A binder for this site on a bacterial DUF4426 domain-containing protein has to cover a β-sheet face of mixed chemistry. Methionine, valine and tyrosine side chains offer nonpolar surface, but they lie among serines, glutamates, an arginine and exposed backbone groups, which are costly to bury without a polar partner.

Target sequence: MPLIFCLAFFSSGANGHLINPQHGSLNVTEGGAYLVISIPASAFRDIDRNLDEAISIAEFNQSRGAILRAVNRAVHLSTETTSLVLEGVMFSPEISHEDQNNVTHVVVMGRFSLTETAPATRLQINLFGLGANENFFKILITRGSIETSIKLTPEEPSVALTGLELR

The starting design, a 72-residue minibinder: MKHIYIDQAVFDQLSERAQNWLRALIKFLALIADDVVIRLRLRPDGLVDVNADADGTKYRFEMAADGNNRAQ

All structures here are computed, and each effect on binding is inferred from those models rather than measured.

The binder lays its second helix across the target's sheet, runs its fourth strand beside the target's Met90 to Glu94, and reaches the target's Gly88 and Val89 with its C-terminal loop. Each step makes one binder mutation in the template, meaning the best design so far.

## Step 1: Tyr59Met

Tyr59Met is predicted to destabilize the complex severely. In the template, this fourth-strand tyrosine rests against the target's Ser92, Glu94 and Val107 and hydrogen-bonds to Glu94. With methionine, the binder has no reliable placement. A flexible thioether probably substitutes poorly for a flat ring with a polar tip, and tyrosine stays.

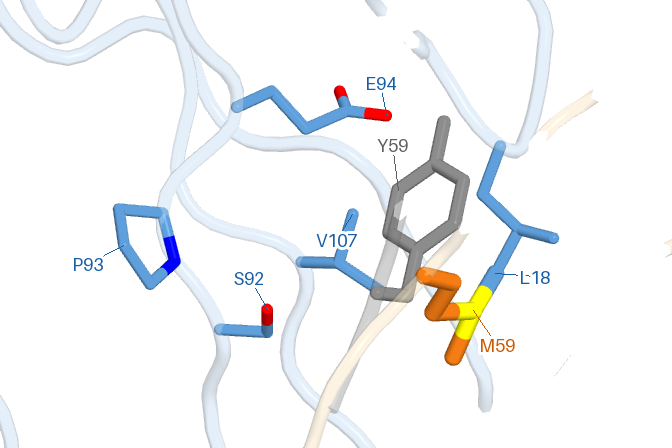
Tyr59Met, with the old side chain in gray, the new one in orange, and target residues including Ser92, Glu94 and Val107 in blue. Here and below, any dashes link polar atoms that lie close in one sampled model; the text goes by what most predictions agree on, which may be fewer bonds.

## Step 2: Ala24Leu

A large destabilization is predicted for Ala24Leu. Alanine on the second helix sits against the target's Tyr34, and the leucine variant yields no trustworthy complex. The helix may lie too close to the sheet here to admit three more carbons. The template is unchanged.

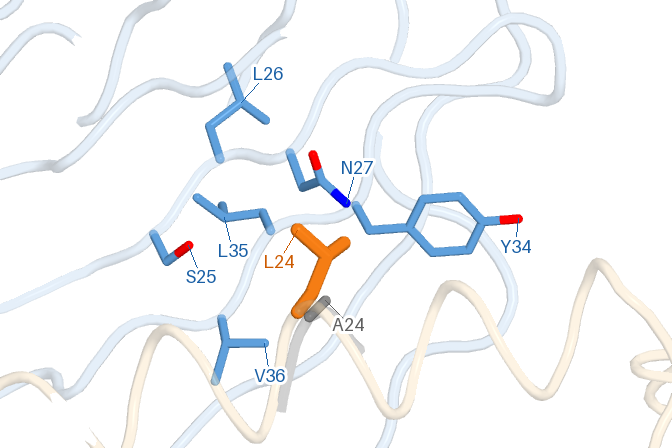
Ala24Leu overlaid on the template's pose, near the target's Ser25, Asn27, Tyr34 and Val36.

## Step 3: Tyr59Trp

Tyr59Trp is predicted to destabilize the complex and is dropped. The indole keeps the contacts with the target's Ser92, Glu94 and Val107 but lacks the hydrogen bond to Glu94. The penalty is milder than with methionine, suggesting that this larger ring reproduces part of tyrosine's fit.

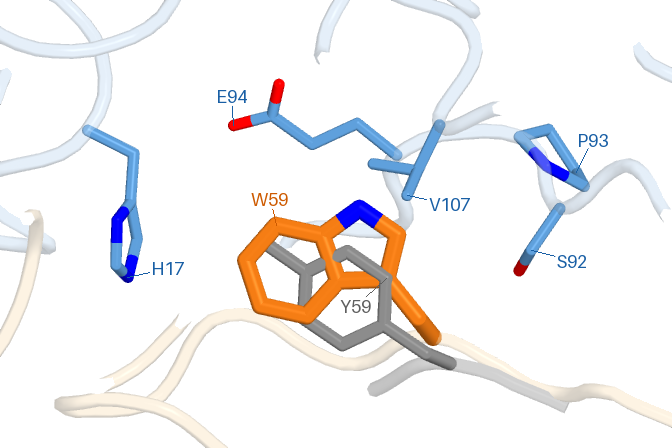
Tyr59Trp beside the target's Ser92, Glu94 and Val107.

## Step 4: Asp55Thr

With Asp55Thr, the model predicts a less stable complex, so aspartate remains. Neither residue at this loop position touches the target consistently. Elsewhere, binder Leu25 gains contact with target Val36, binder Phe28 leaves target Ile37, and binder Gln72 loses its backbone hydrogen bond with target Val89. The effect appears indirect, perhaps acting through the loop's shape.

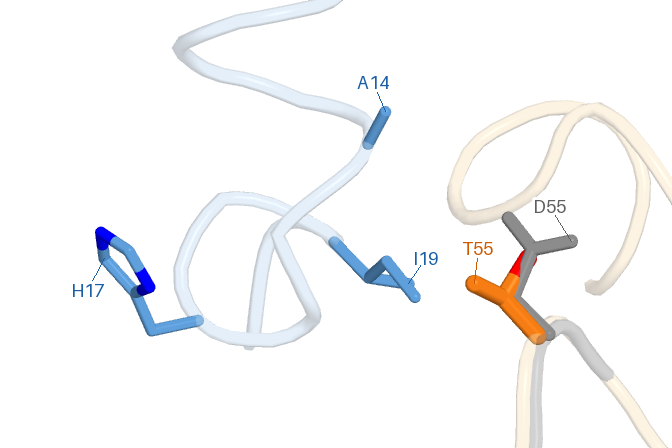
Asp55Thr with the target's Ala14, His17 and Ile19.

## Step 5: Phe61Met

Phe61Met is predicted to destabilize the complex greatly. From the fourth strand, phenylalanine contacts the target's Met90, Phe91, Ser92, Val107 and Met109, a mostly nonpolar patch. Methionine gives no dependable binding arrangement. Hydrophobicity alone seems insufficient where a broad, rigid ring can span neighboring strands, and phenylalanine is kept.

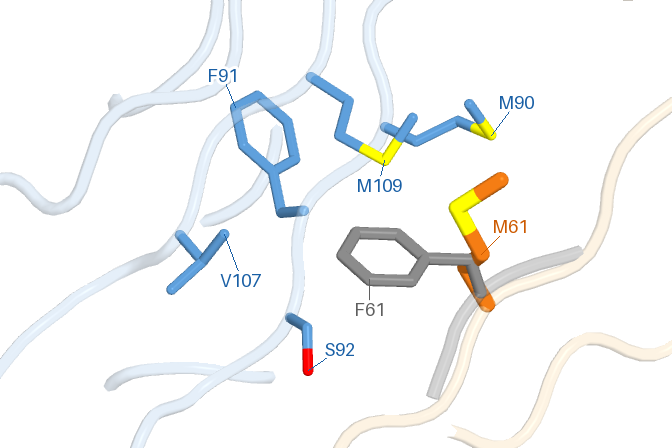
Phe61Met superimposed on the template's pose, among the target's Met90, Phe91, Val107 and Met109.

## Step 6: Asn20Thr

The prediction for Asn20Thr is strong destabilization. Asparagine on the second helix leans on the target's Tyr34, whereas the threonine variant cannot be placed with confidence. That contact hardly explains so large an effect, though threonine's branching next to the backbone may suit the helix poorly. Asparagine stays.

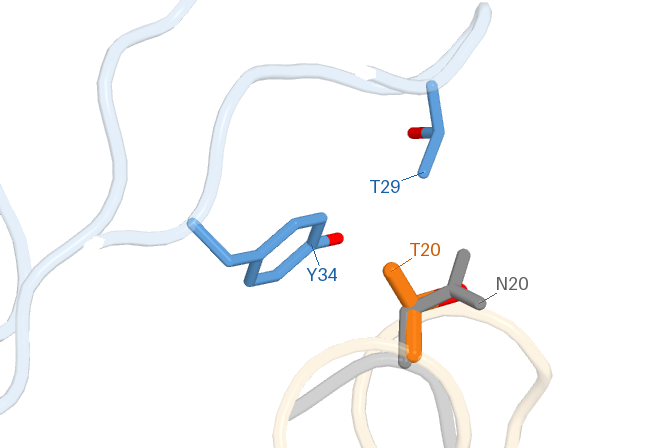
Asn20Thr laid onto the template's pose, with the target's Thr29 and Tyr34.

## Step 7: Asn69Asp

Asn69Asp is predicted to destabilize the complex sharply and is discarded. In the C-terminal loop, asparagine touches the target's Gly88 and Met90. Aspartate keeps Gly88, leaves Met90 and forms a salt bridge with target Arg111, but also meets the like charge of target Glu87. Binder Phe28 and Tyr59 lose contact with target Ile37 and Ser92 respectively, and binder Gln72 loses its backbone bond to target Val89. Repulsion and rearrangement plausibly outweigh the new ion pair.

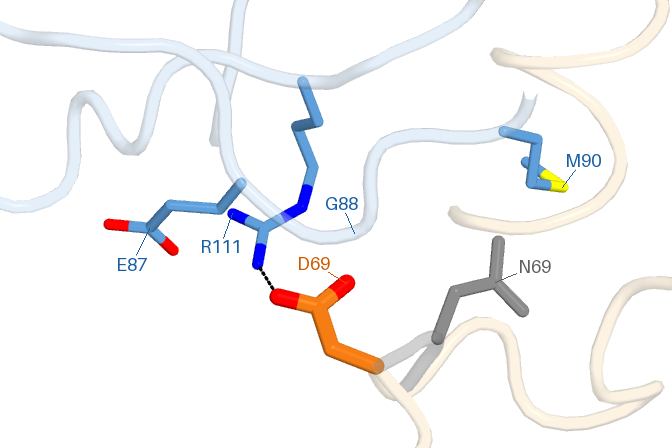
Asn69Asp among the target's Glu87, Gly88, Met90 and Arg111.

## Step 8: Ala24Val

Ala24Val brings a steep predicted loss of complex stability. Alanine's contact with the target's Tyr34 gives way to a model with no reliable docking. Valine is smaller than leucine, yet it may still crowd the sheet, and it favors helices less than alanine does. The template keeps alanine.

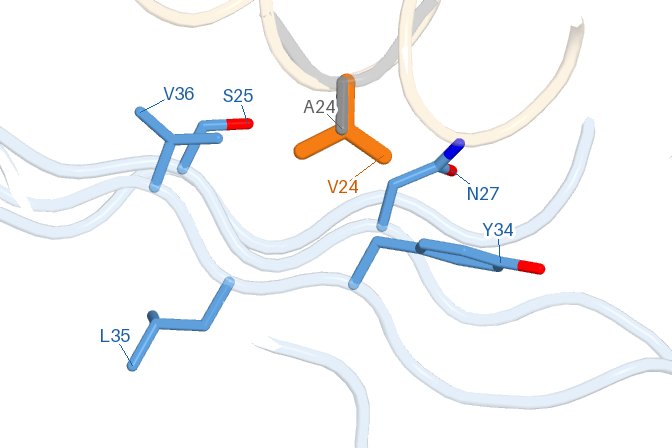
Ala24Val overlaid on the template's pose, near the target's Ser25, Tyr34 and Val36.

## Step 9: Ala71Asn

Ala71Asn is predicted to stabilize the complex. Alanine in the C-terminal loop touches only the target's Leu68. Asparagine retains that contact, adds packing against target Val89, and hydrogen-bonds to the backbone of target Gly88 and Val89. Its neutral amide likely helps by pairing with exposed peptide groups without adding charge. This variant becomes the template.

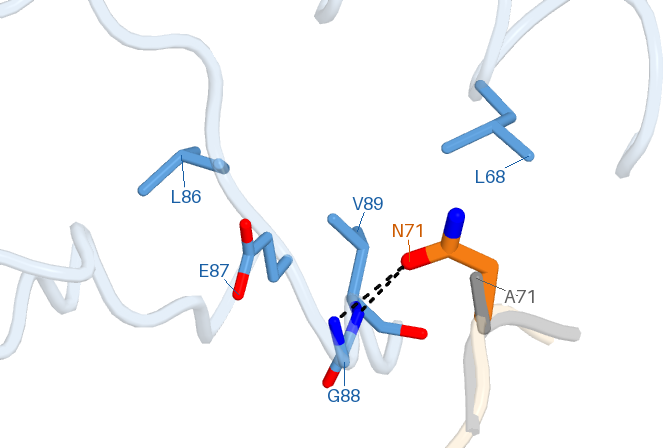
Ala71Asn beside the target's Leu68, Gly88 and Val89.

## Step 10: Ala24Val

On the template carrying Asn71, Ala24Val is again predicted to destabilize the complex heavily. Replacing the methyl group that faces the target's Tyr34 once more leaves the binder's position uncertain. The added loop hydrogen bonds apparently cannot compensate, and the mutation is set aside.

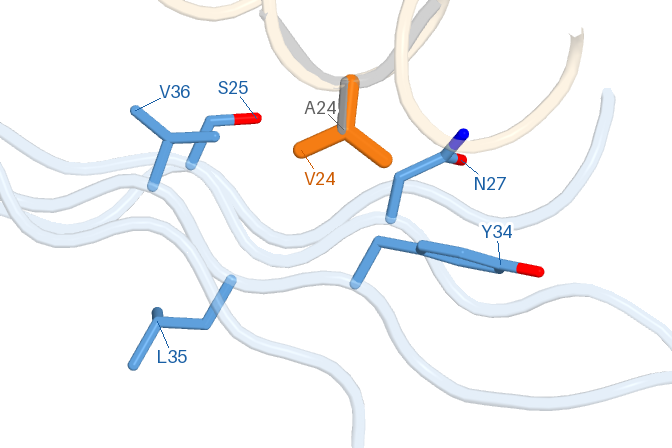
Ala24Val laid onto the Asn71 template's pose, with the target's Ser25, Asn27 and Tyr34.

## Step 11: Asn69Phe

Destabilization is the predicted result of Asn69Phe. The ring still touches the target's Gly88 but trades the target's Met90 for Glu87. Nearby, binder Asn71 loses its contact with target Leu68 and its hydrogen bond to target Gly88, while binder Gln72 loses its backbone bond to target Val89. The extra bulk seems to unseat the loop, so asparagine remains.

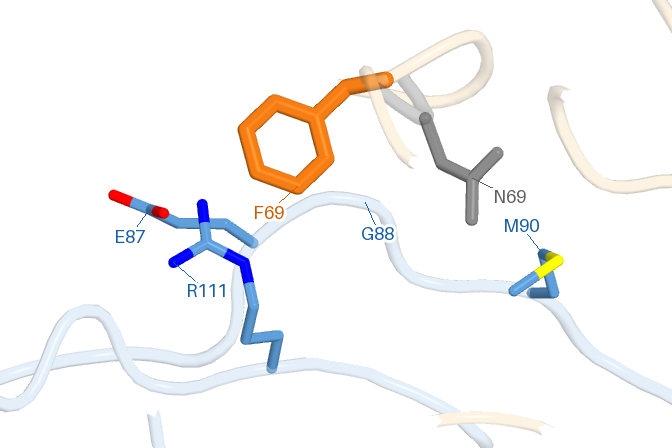
Asn69Phe with the target's Glu87, Gly88, Met90 and Arg111.

## Step 12: Ile32Tyr

Ile32Tyr is predicted to destabilize the complex. Isoleucine, late in the second helix, lies against the target's His23, while tyrosine reaches the target's Ile19 and Asn20 instead. The longer side chain may overshoot the spot that a compact one fits. It is not carried forward.

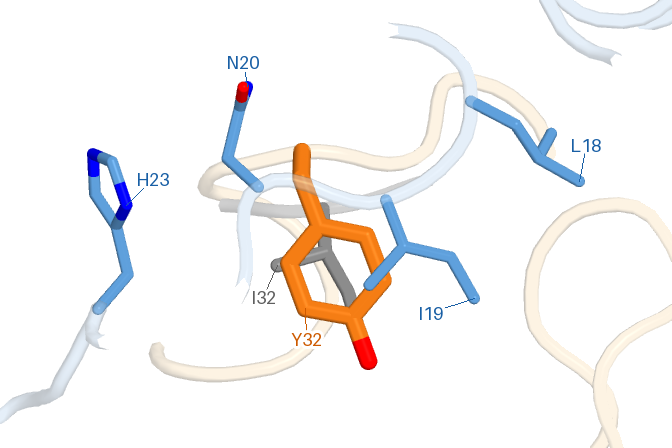
Ile32Tyr near the target's Ile19, Asn20 and His23.

## Step 13: Arg70Ala

For Arg70Ala, the predicted destabilization is large. This loop arginine only grazes the target's Gly88 and Val89, and alanine makes no lasting contact. Binder Ala24 gains a backbone hydrogen bond to target Ser25, and binder Leu25 reaches target Val36. However, binder Phe28 and Asn69 part from target Ile37 and Met90 respectively, and the backbone bond from binder Gln72 to target Val89 disappears. Arginine, which is retained, may help organize the loop.

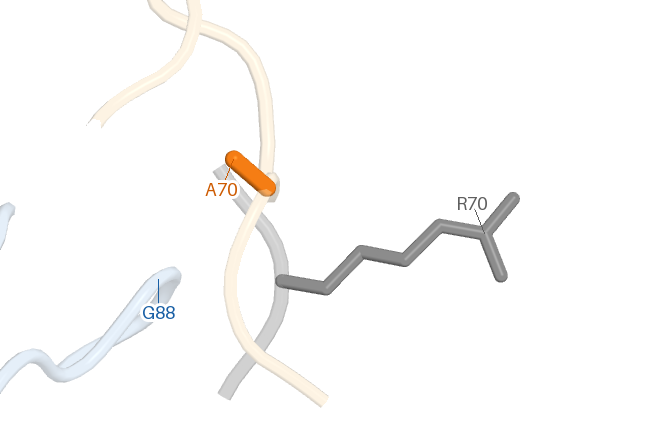
Arg70Ala beside the target's Gly88.

## Step 14: Tyr59Phe

Tyr59Phe is predicted to destabilize the complex strongly. Without the hydroxyl, the ring keeps the target's Val107 but exchanges the target's Ser92 and Glu94, hydrogen bond included, for Leu18 and Ile19. Binder Phe28 also loses target Ile37. The polar tip may help orient the ring toward the polar part of the strand, and tyrosine stays.

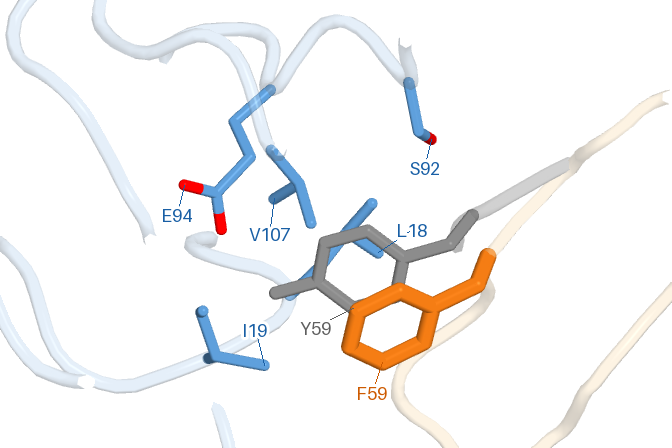
Tyr59Phe among the target's Leu18, Ile19, Ser92, Glu94 and Val107.

## Step 15: Asp55Phe

Asp55Phe leaves the predicted complex far less stable and is rejected. Aspartate has no persistent target contact, and the phenylalanine variant has no credible placement, so contacts cannot explain the result. Together with the threonine variant, it suggests that the binder's own loop prefers aspartate, a common residue in turns.

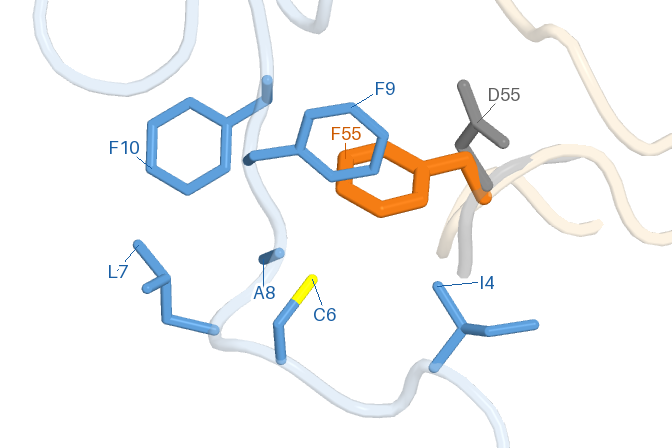
Asp55Phe superimposed on the template's pose, with target residues including Leu7, Phe9 and Phe10.

## Step 16: Trp21Tyr

Trp21Tyr is predicted to stabilize the complex. Tryptophan on the second helix contacts the target's Tyr34, Gly88, Met90, Met109, Gly110 and Arg111, and tyrosine keeps all but Gly88. Binder Leu25 loses target Met109, and binder Tyr59 loses its hydrogen bond to target Glu94, so that bond appears dispensable here. These losses do not explain the gain, although the smaller ring may settle more easily into the patch. The mutation joins the template.

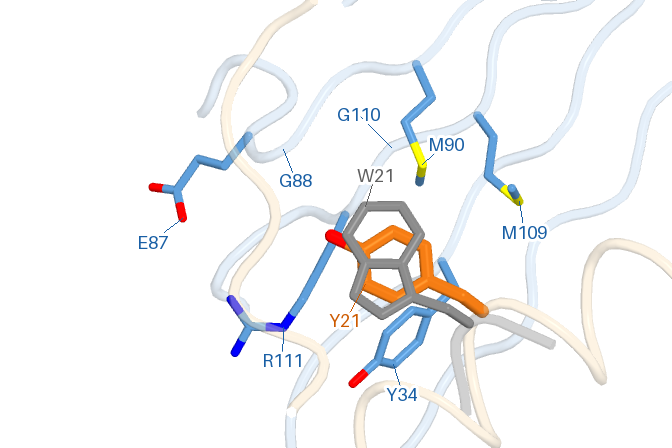
Trp21Tyr among the target's Tyr34, Met90, Met109, Gly110 and Arg111.

## Step 17: Met63Pro

Met63Pro is expected to destabilize the complex and is not kept. Methionine on the fourth strand lies against the target's Met90. With proline, the binder shifts and this position's backbone hydrogen-bonds to target Arg64. Binder Tyr21 gains hydrogen bonds to the backbone of target Glu87 and Gly88, and binder Glu62 pairs its backbone with target Phe91. Meanwhile, binder Phe61, Asn69 and Asn71 lose target Phe91, Met90 and Leu68 respectively. The new hydrogen bonds seemingly fail to repay the lost packing.

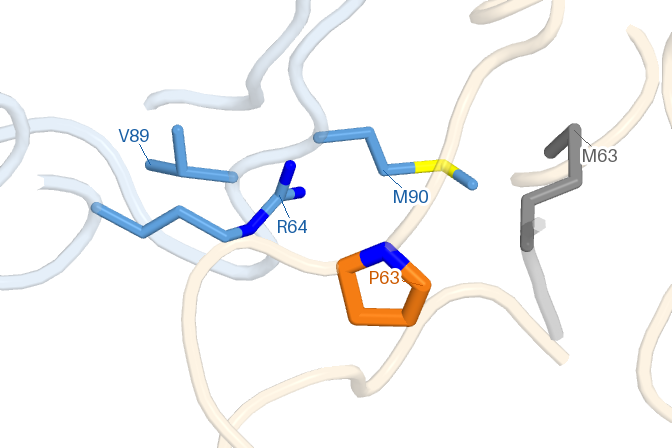
Met63Pro, with the template laid onto the variant's pose, near the target's Arg64, Val89 and Met90.

## The resulting design

The best design overall is Trp21Tyr/Ala71Asn, with a confidently modelled interface and a complex predicted to be more stable than the starting one.

Its sequence: MKHIYIDQAVFDQLSERAQNYLRALIKFLALIADDVVIRLRLRPDGLVDVNADADGTKYRFEMAADGNNRNQ

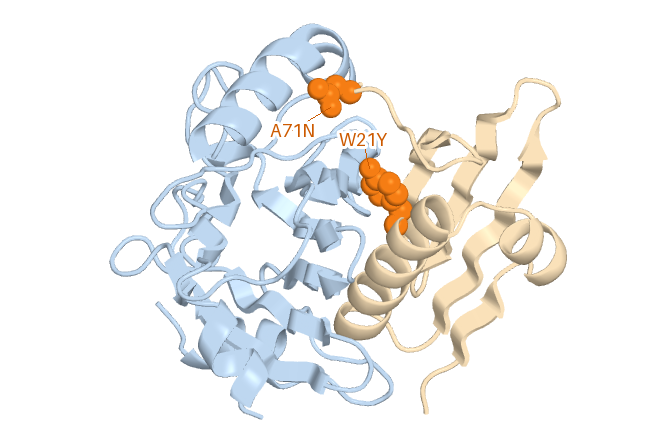
The whole complex, with the target in pale blue, the binder in pale orange and the Trp21Tyr/Ala71Asn side chains as orange spheres.

## What the target wants

The predictions favor aromatic rings over the target's Met90 and Met109: tyrosine rather than tryptophan at binder position 21, and phenylalanine rather than methionine at 61, with binder Met63 alongside. Tyrosine at binder position 59 outperforms methionine, tryptophan and phenylalanine next to target Glu94 and Val107. On the helix, they favor a small Ala24 and Asn20 against target Tyr34, and a compact Ile32 against target His23. Binder Phe28 covers more of the sheet and binder Lys27 forms a salt bridge with target Glu147, though neither is tested by mutation.

Around the target's Gly88 and Val89, the models prefer neutral amides at binder positions 69 and 71. Every variant seen to lose the backbone bond between binder Gln72 and target Val89 fares worse. The predictions argue against extra bulk at binder position 24, an acid or a large ring at 69, and proline at 63. They also discourage treating binder Asp55 and Arg70 as free to change merely because they make little contact with the target.